User: I have a nanobody designed against the bacterial large ribosomal subunit protein uL22. How does it sit on its target?

Target: MKKENYIAYCESKYLRISPFKTRKVADIIRGMNVVDALKVLKVQPQKAARFVYKSLHSALHNALNKGSILEDELFVDAIIVDESKSLKRFKPRARGRAFTILKRSCHIKIGLNKKSNNIVASKQSKSENVGDKNGTKS

Starting design: DVQLVESGGGLVQPGGSLRLSCAASESIFRFNALAWYRQGPGEQRELVAVIARDGFRYYADSVKGRFTISRDNAKNMVYLLMSNLRPEDTAVYYCNRGPLEPWGQGTQVTVSS

Backbone model:
Amino acid sequence: MKKENYIAYCESKYLRISPFKTRKVADIIRGMNVVDALKVLKVQPQKAARFVYKSLHSALHNALNKGSILEDELFVDAIIVDESKSLKRFKPRARGRAFTILKRSCHIKIGLNKKSNNIVASKQSKSENVGDKNGTKS
Amino acid sequence: DVQLVESGGGLVQPGGSLRLSCAASESIFRFNALAWYRQGPGEQRELVAVIARDGFRYYADSVKGRFTISRDNAKNMVYLLMSNLRPEDTAVYYCNRGPLEPWGQGTQVTVSS
């Protein structure tokens, strides 16, 4: 996954969460507008949603820092969850017997792009408070 | 190759109710979150509601409190119960896994007096 293919890119490495659980969350938001994806992730109860949220928020911040980009124009073009090396942990669950437990971890790669459509959202954009514009009260 | 089929649209009066259905193949239904989208006349397609495999549900602010998404695992069906319908809910409604997947024909909902 090449950074040059995206308006914004973020990679979060060695997250202490199962790649399987994280892919389940990633599948929900792939292709969504970034604002919608953040809203969905914020109310998702799973732990993996917190990791994905932070990664996506970082990618959005990177895109907005480039200027001339509206968050309403950005969508999650790519989200890839790679498995990192598992950690072996020793757990004495059955007394006198040792079990090897794999502590899985993952990397999250997010690429954002902007739709090439130049359709103006003029009717809805008049009430446009781009998300957290006011900060304290929504 | 469309594996999601929308149905249940129609003409309703303002304040009315309608239930949309989405039939999915078993593999799509079992392994994916499913969502309803809609596209009004001259508008871009927008997310309406999501239901995840584990029952997690999300609603857009414009429909929260009026629409209910649900799933029937025995029938591989996803439903959108729309209540207190308004003219601005007029759109073609689509069921999909995500906006980058192929879209079906959708089902037209028209809310007018």

Advisor: All structures and binding changes here are computed predictions, not measurements. Numbering runs sequentially along each chain, without an antibody scheme.

The binder's CDR2 lies across a largely helical patch: F56 touches target V40, V43, Q44 and P45, Y58 touches target K39, V40 and V43, and D54 hydrogen-bonds to target Q46. Binder A33 and A52 meet target I28, while framework L47 rests on target M32 and D36. In CDR3, P99 contacts target G31 and M32, and L100 contacts target G31 and F75.

User: Is binding lost with N32Y?

Advisor: No, it is predicted to be preserved. Neither asparagine nor tyrosine at this CDR1 position makes steady contact with the target, so the starting design stays.

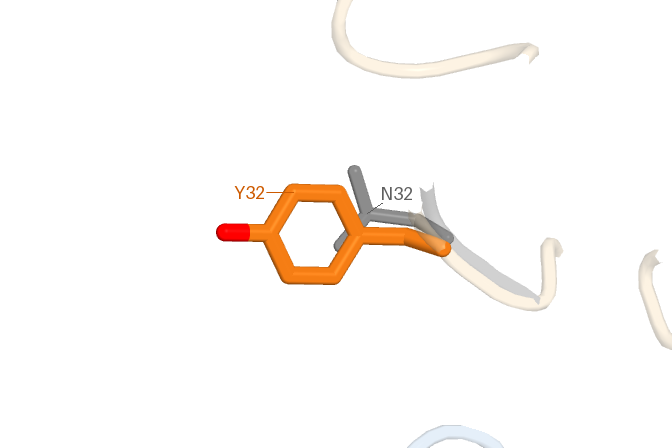
N32Y, with the old side chain gray and the new one orange; target residues, blue in these close-ups, are too distant to appear. These views use one predicted model apiece and draw its polar contacts as dashes; only those that persist from model to model count as bonds in the text.

User: Is it true that Y58L would leave binding unaffected?

Advisor: No, predicted binding drops sharply. Tyrosine spans target K39, V40 and V43, whereas the leucine variant has no reliable placement. Leucine is hydrophobic too, so the ring's reach and flat face probably matter.

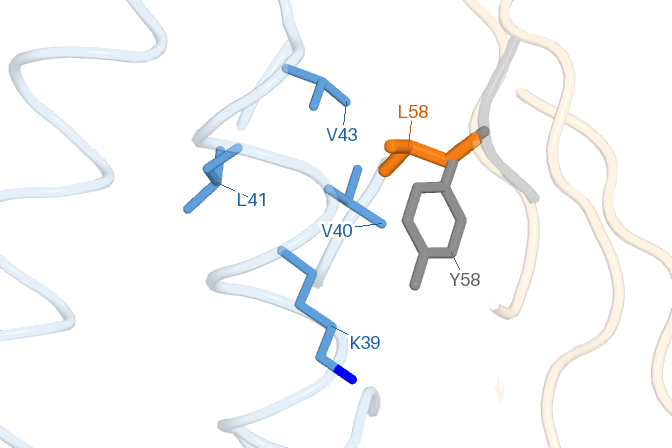
Y58L beside target K39, V40 and V43.

User: Is the P99F variant predicted to bind less well than the best design so far?

Advisor: Yes, weaker binding is predicted. Proline sits against target G31 and M32, and with phenylalanine the binding mode becomes uncertain. Proline's compactness, or its stiffening of CDR3, may be what helps.

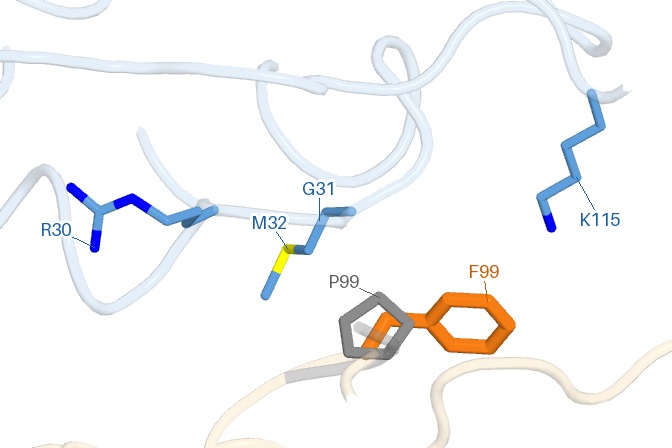
P99F near target R30, G31 and M32.

User: Tell me whether F56W leaves predicted binding better or worse.

Advisor: Worse, by prediction. Phenylalanine fits against target V40, V43, Q44 and P45. Tryptophan is also aromatic but may be too bulky, and the variant finds no dependable fit.

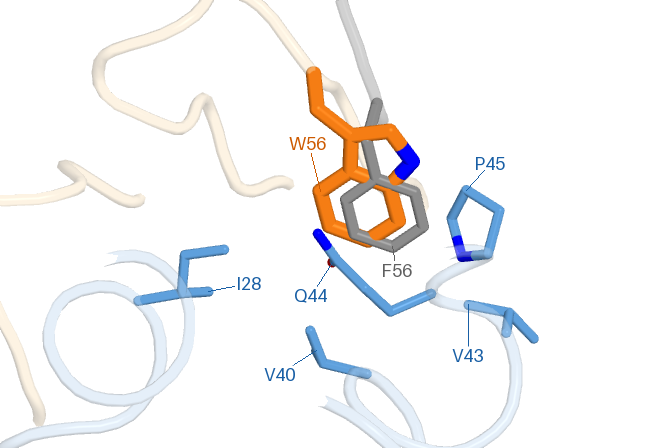
F56W among target I28, V40, V43, Q44 and P45.

User: Does F56D cost any binding?

Advisor: Yes, predicted binding declines steeply, and no trustworthy complex emerges. A short, charged side chain is probably a poor substitute for a ring covering the target's two valines.

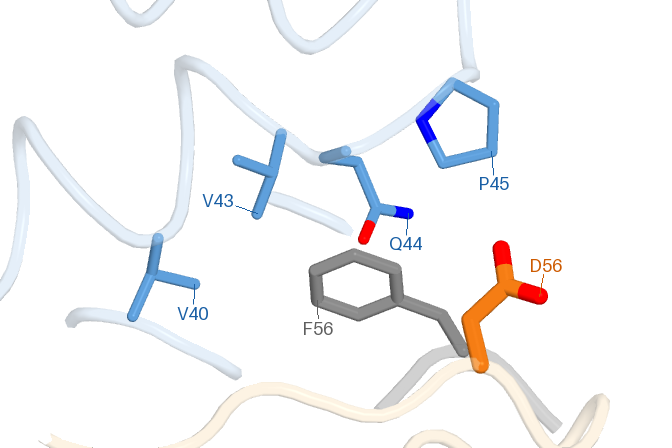
F56D beside target V40, V43, Q44 and P45.

User: Would L100V leave binding unchanged?

Advisor: No, binding is expected to drop. Leucine reaches target G31 and F75 from CDR3, while the valine variant cannot be placed with confidence. The shorter side chain may not reach as well.

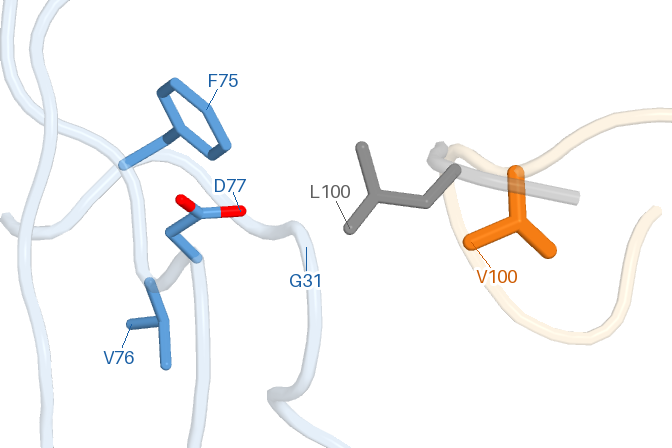
L100V near target G31 and F75.

User: Is F56N expected to bind less well than the best design so far?

Advisor: Yes, much weaker binding is expected, with no clear docking position. Asparagine is neutral yet fares badly like aspartate, which suggests that losing the hydrophobic ring is the problem, more than charge.

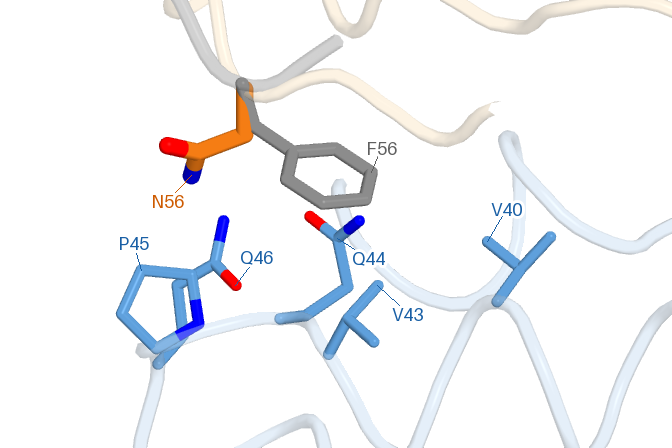
F56N beside target V40, V43, Q44, P45 and Q46.

User: Is modelled binding better or worse with G98F?

Advisor: Far worse, as modelled, and the binder's placement is unresolved. This CDR3 glycine has no steady target contact, so lost contacts don't explain it. The loop may need glycine's flexibility or small size.

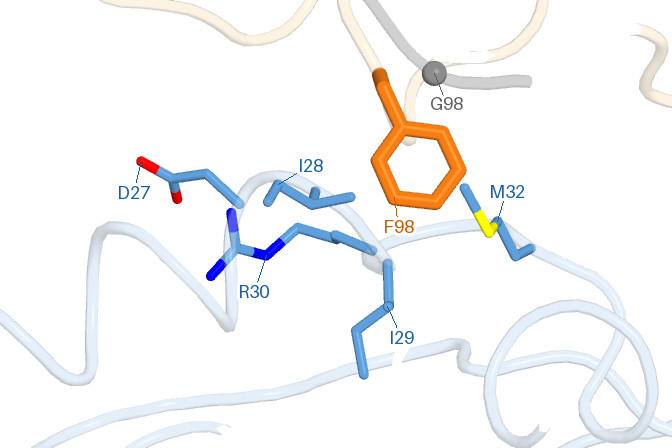
G98F near target D27, I28, R30 and M32.

User: Is binding lost with A33S?

Advisor: Yes, it is predicted to decline. The CDR1 alanine touches target I28, and the serine variant has no well-defined fit. A hydroxyl is plausibly unwelcome against that nonpolar side chain.

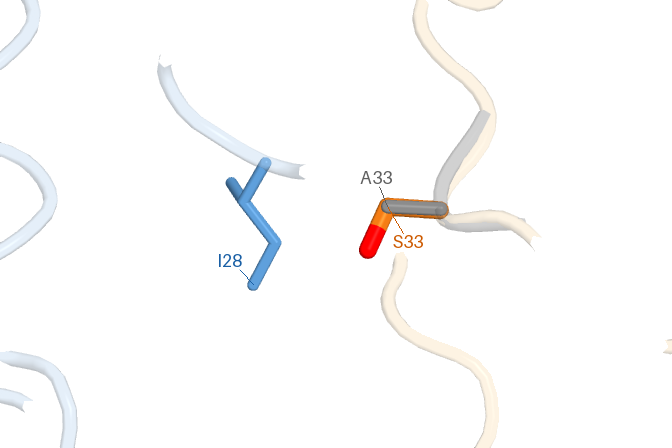
A33S beside target I28.

User: Is it true that D54N would leave binding unaffected?

Advisor: No, predicted binding rises greatly, making this the best design so far. The aspartate's hydrogen bond to target Q46 goes, and asparagine only grazes target K24 and I28. The binder shifts: its F56 trades target P45 for I28, and its P99 trades target G31 for F75. The new side chain touches so little that the gain probably comes from this repositioning, perhaps permitted by removing the charge.

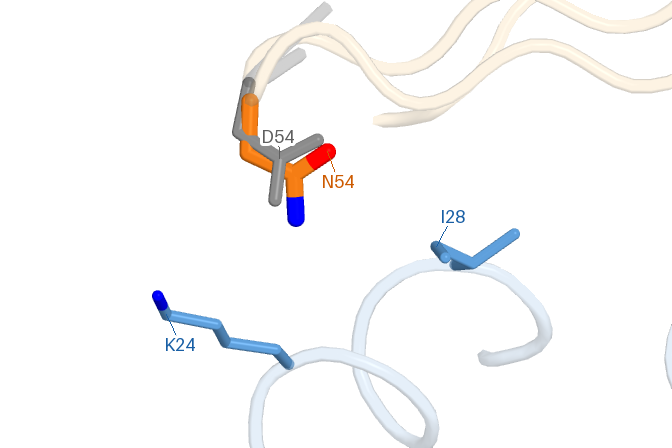
D54N near target K24 and I28.

User: With D54N carried forward, is weaker binding predicted for L100N?

Advisor: Yes, the variant is predicted to bind less well. Both leucine and asparagine touch target F75, but a polar amide probably suits that ring less. Together with the valine result, this suggests that both length and hydrophobicity count.

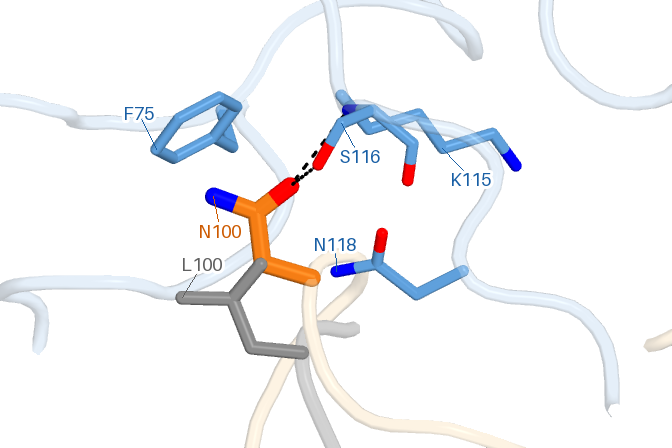
L100N near target F75, K115 and S116.

User: Tell me whether Y58K is predicted to bind better or worse than the best design so far.

Advisor: Much worse, in the prediction. Tyrosine still covers target K39, V40 and V43, while lysine leaves the complex poorly defined. It lacks the ring and may also be repelled by target K39.

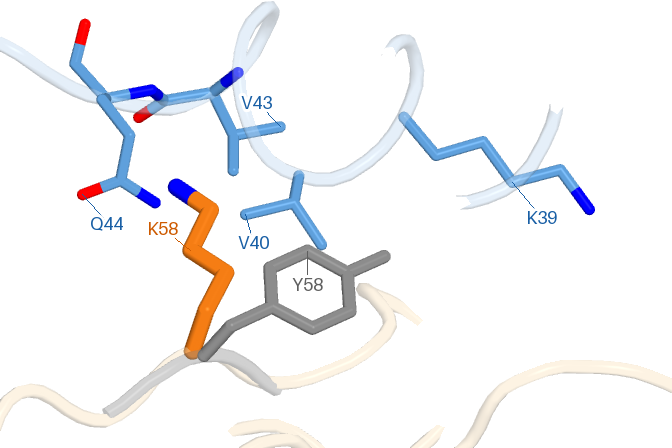
Y58K beside target K39, V40, V43 and Q44.

User: Is binding lost with N32Y on top of D54N?

Advisor: No, a large gain is predicted, and N32Y+D54N becomes the best design so far. Asparagine has no steady contact, but tyrosine lies against target F75 and S116 and hydrogen-bonds to the S116 backbone, using both its nonpolar and polar character. The binder adopts a different pose, with its A33 forming a backbone-to-backbone hydrogen bond to target G31. The same mutation makes little difference in the starting design, so its benefit depends on D54N.

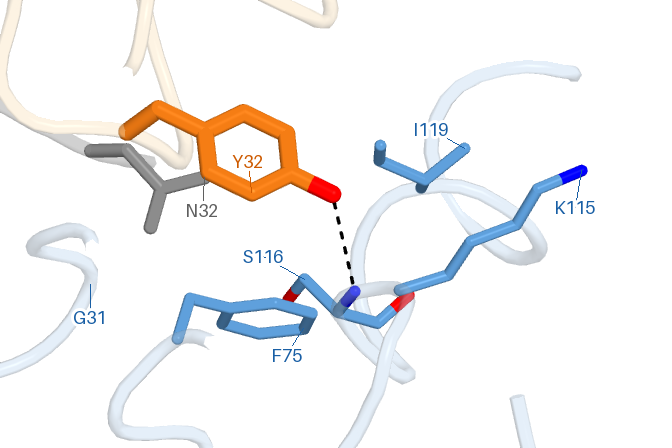
N32Y among target G31, F75, K115, S116 and I119.

User: Keeping both mutations, would A33Y leave binding unaffected?

Advisor: No, modelled binding falls sharply. Tyrosine still touches target M32, as alanine does, but the backbone bond to target G31 disappears. The binder shifts, its Y32 leaving target F75 and S116 for R30, and its P99 picking up target F75. The bulk probably prevents the two backbones from meeting.

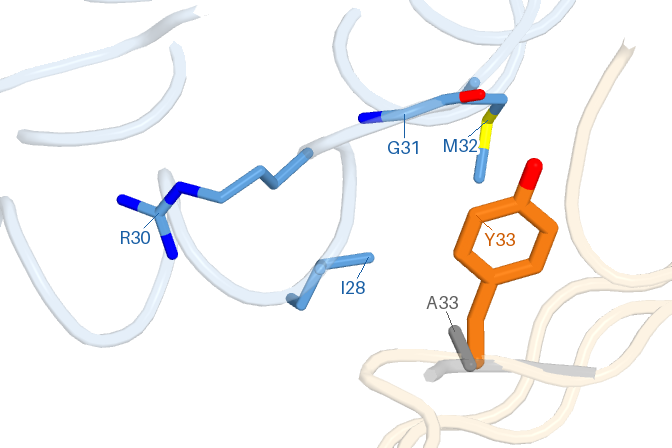
A33Y near target I28, R30, G31 and M32.

User: Would Y58E be expected to bind less well than the best design so far?

Advisor: Yes, far weaker binding is expected, although glutamate keeps tyrosine's contacts with target V40 and V43 and adds a hydrogen bond to target Q44. Hydrophobic, positive and negative replacements all fare badly, which points to the aromatic ring as the useful feature.

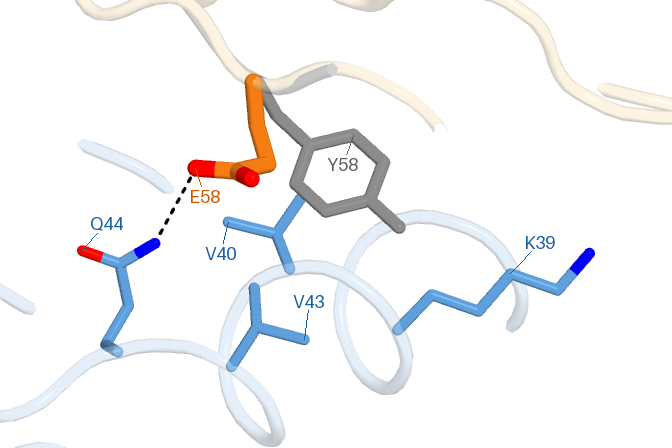
Y58E beside target K39, V40, V43 and Q44.

User: Does Y32D leave computed binding better or worse?

Advisor: Far worse, as computed. Tyrosine's contacts with target F75 and S116 vanish, and in a different pose the aspartate sits against target D27. Losing the ring and bringing two negative charges together probably both contribute.

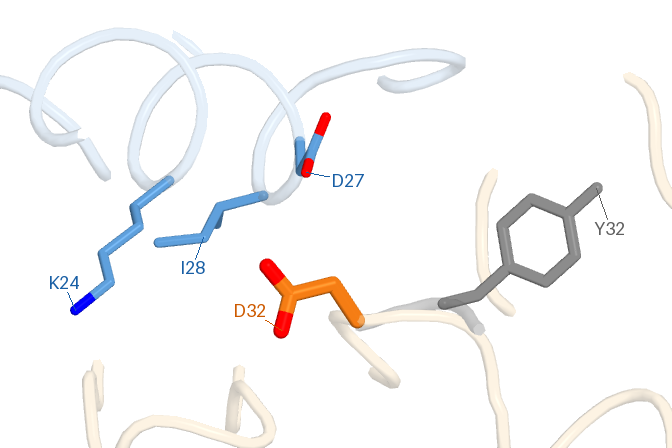
Y32D near target K24, D27 and I28.

User: Is binding lost with A52E?

Advisor: Yes, a steep decline is predicted, with no convincing placement. This CDR2 alanine rests against target I28, where a longer, charged side chain probably lacks both room and a polar partner.

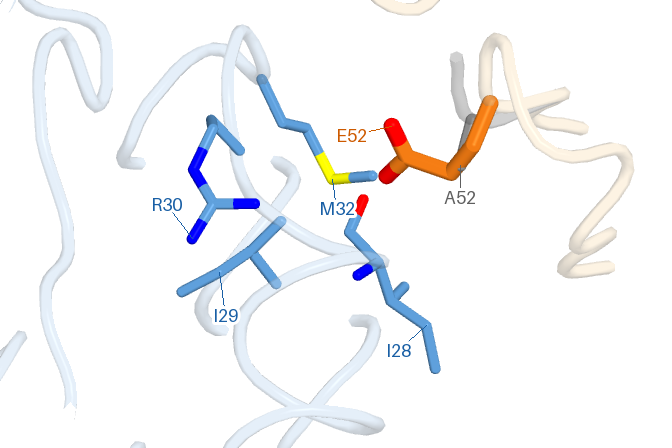
A52E near target I28, R30 and M32.

User: Which design is best overall?

Advisor: N32Y+D54N, which has a confidently modelled interface and is predicted to bind far better than the starting design.

Final design: DVQLVESGGGLVQPGGSLRLSCAASESIFRFYALAWYRQGPGEQRELVAVIARNGFRYYADSVKGRFTISRDNAKNMVYLLMSNLRPEDTAVYYCNRGPLEPWGQGTQVTVSS

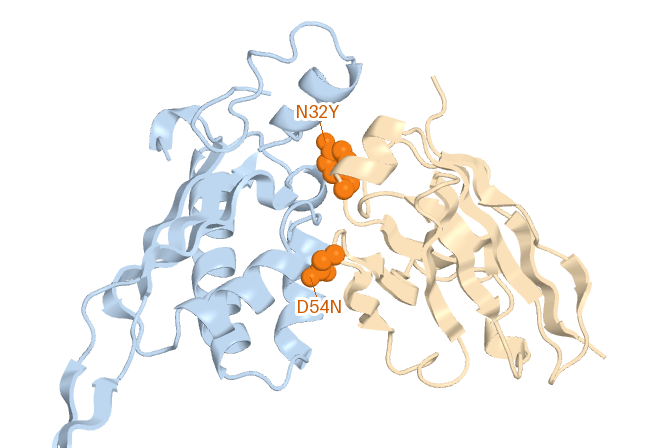
The whole final complex, with the target pale blue, the binder pale orange and the side chains changed by N32Y+D54N as orange spheres.

User: What does this target want from a binder?

Advisor: The predictions favor aromatic side chains at three binder positions: Y32 against target F75 and S116, F56 against target I28 and Q44, and Y58 over target V40 and V43. They favor neutral asparagine over aspartate at 54, and Y32 pays off only alongside that change.

Small residues suit the close approaches, with A33 pairing its backbone with target G31 and A52 meeting target I28. CDR3 does best with G98, P99 and L100, although their alternatives are tested only in earlier poses; P99 now touches target N33 and V35, and L100 touches target D72. Binder Y37 and L47 against target D36, and V50 against target M32, complete the interface but are untested.

The predictions argue against added bulk at binder positions 33, 52, 56, 98 and 99, against serine at 33, and against shorter or polar replacements for L100. Above all, they disfavor giving up the aromatic rings or placing acidic side chains at 32, 52, 54, 56 or 58.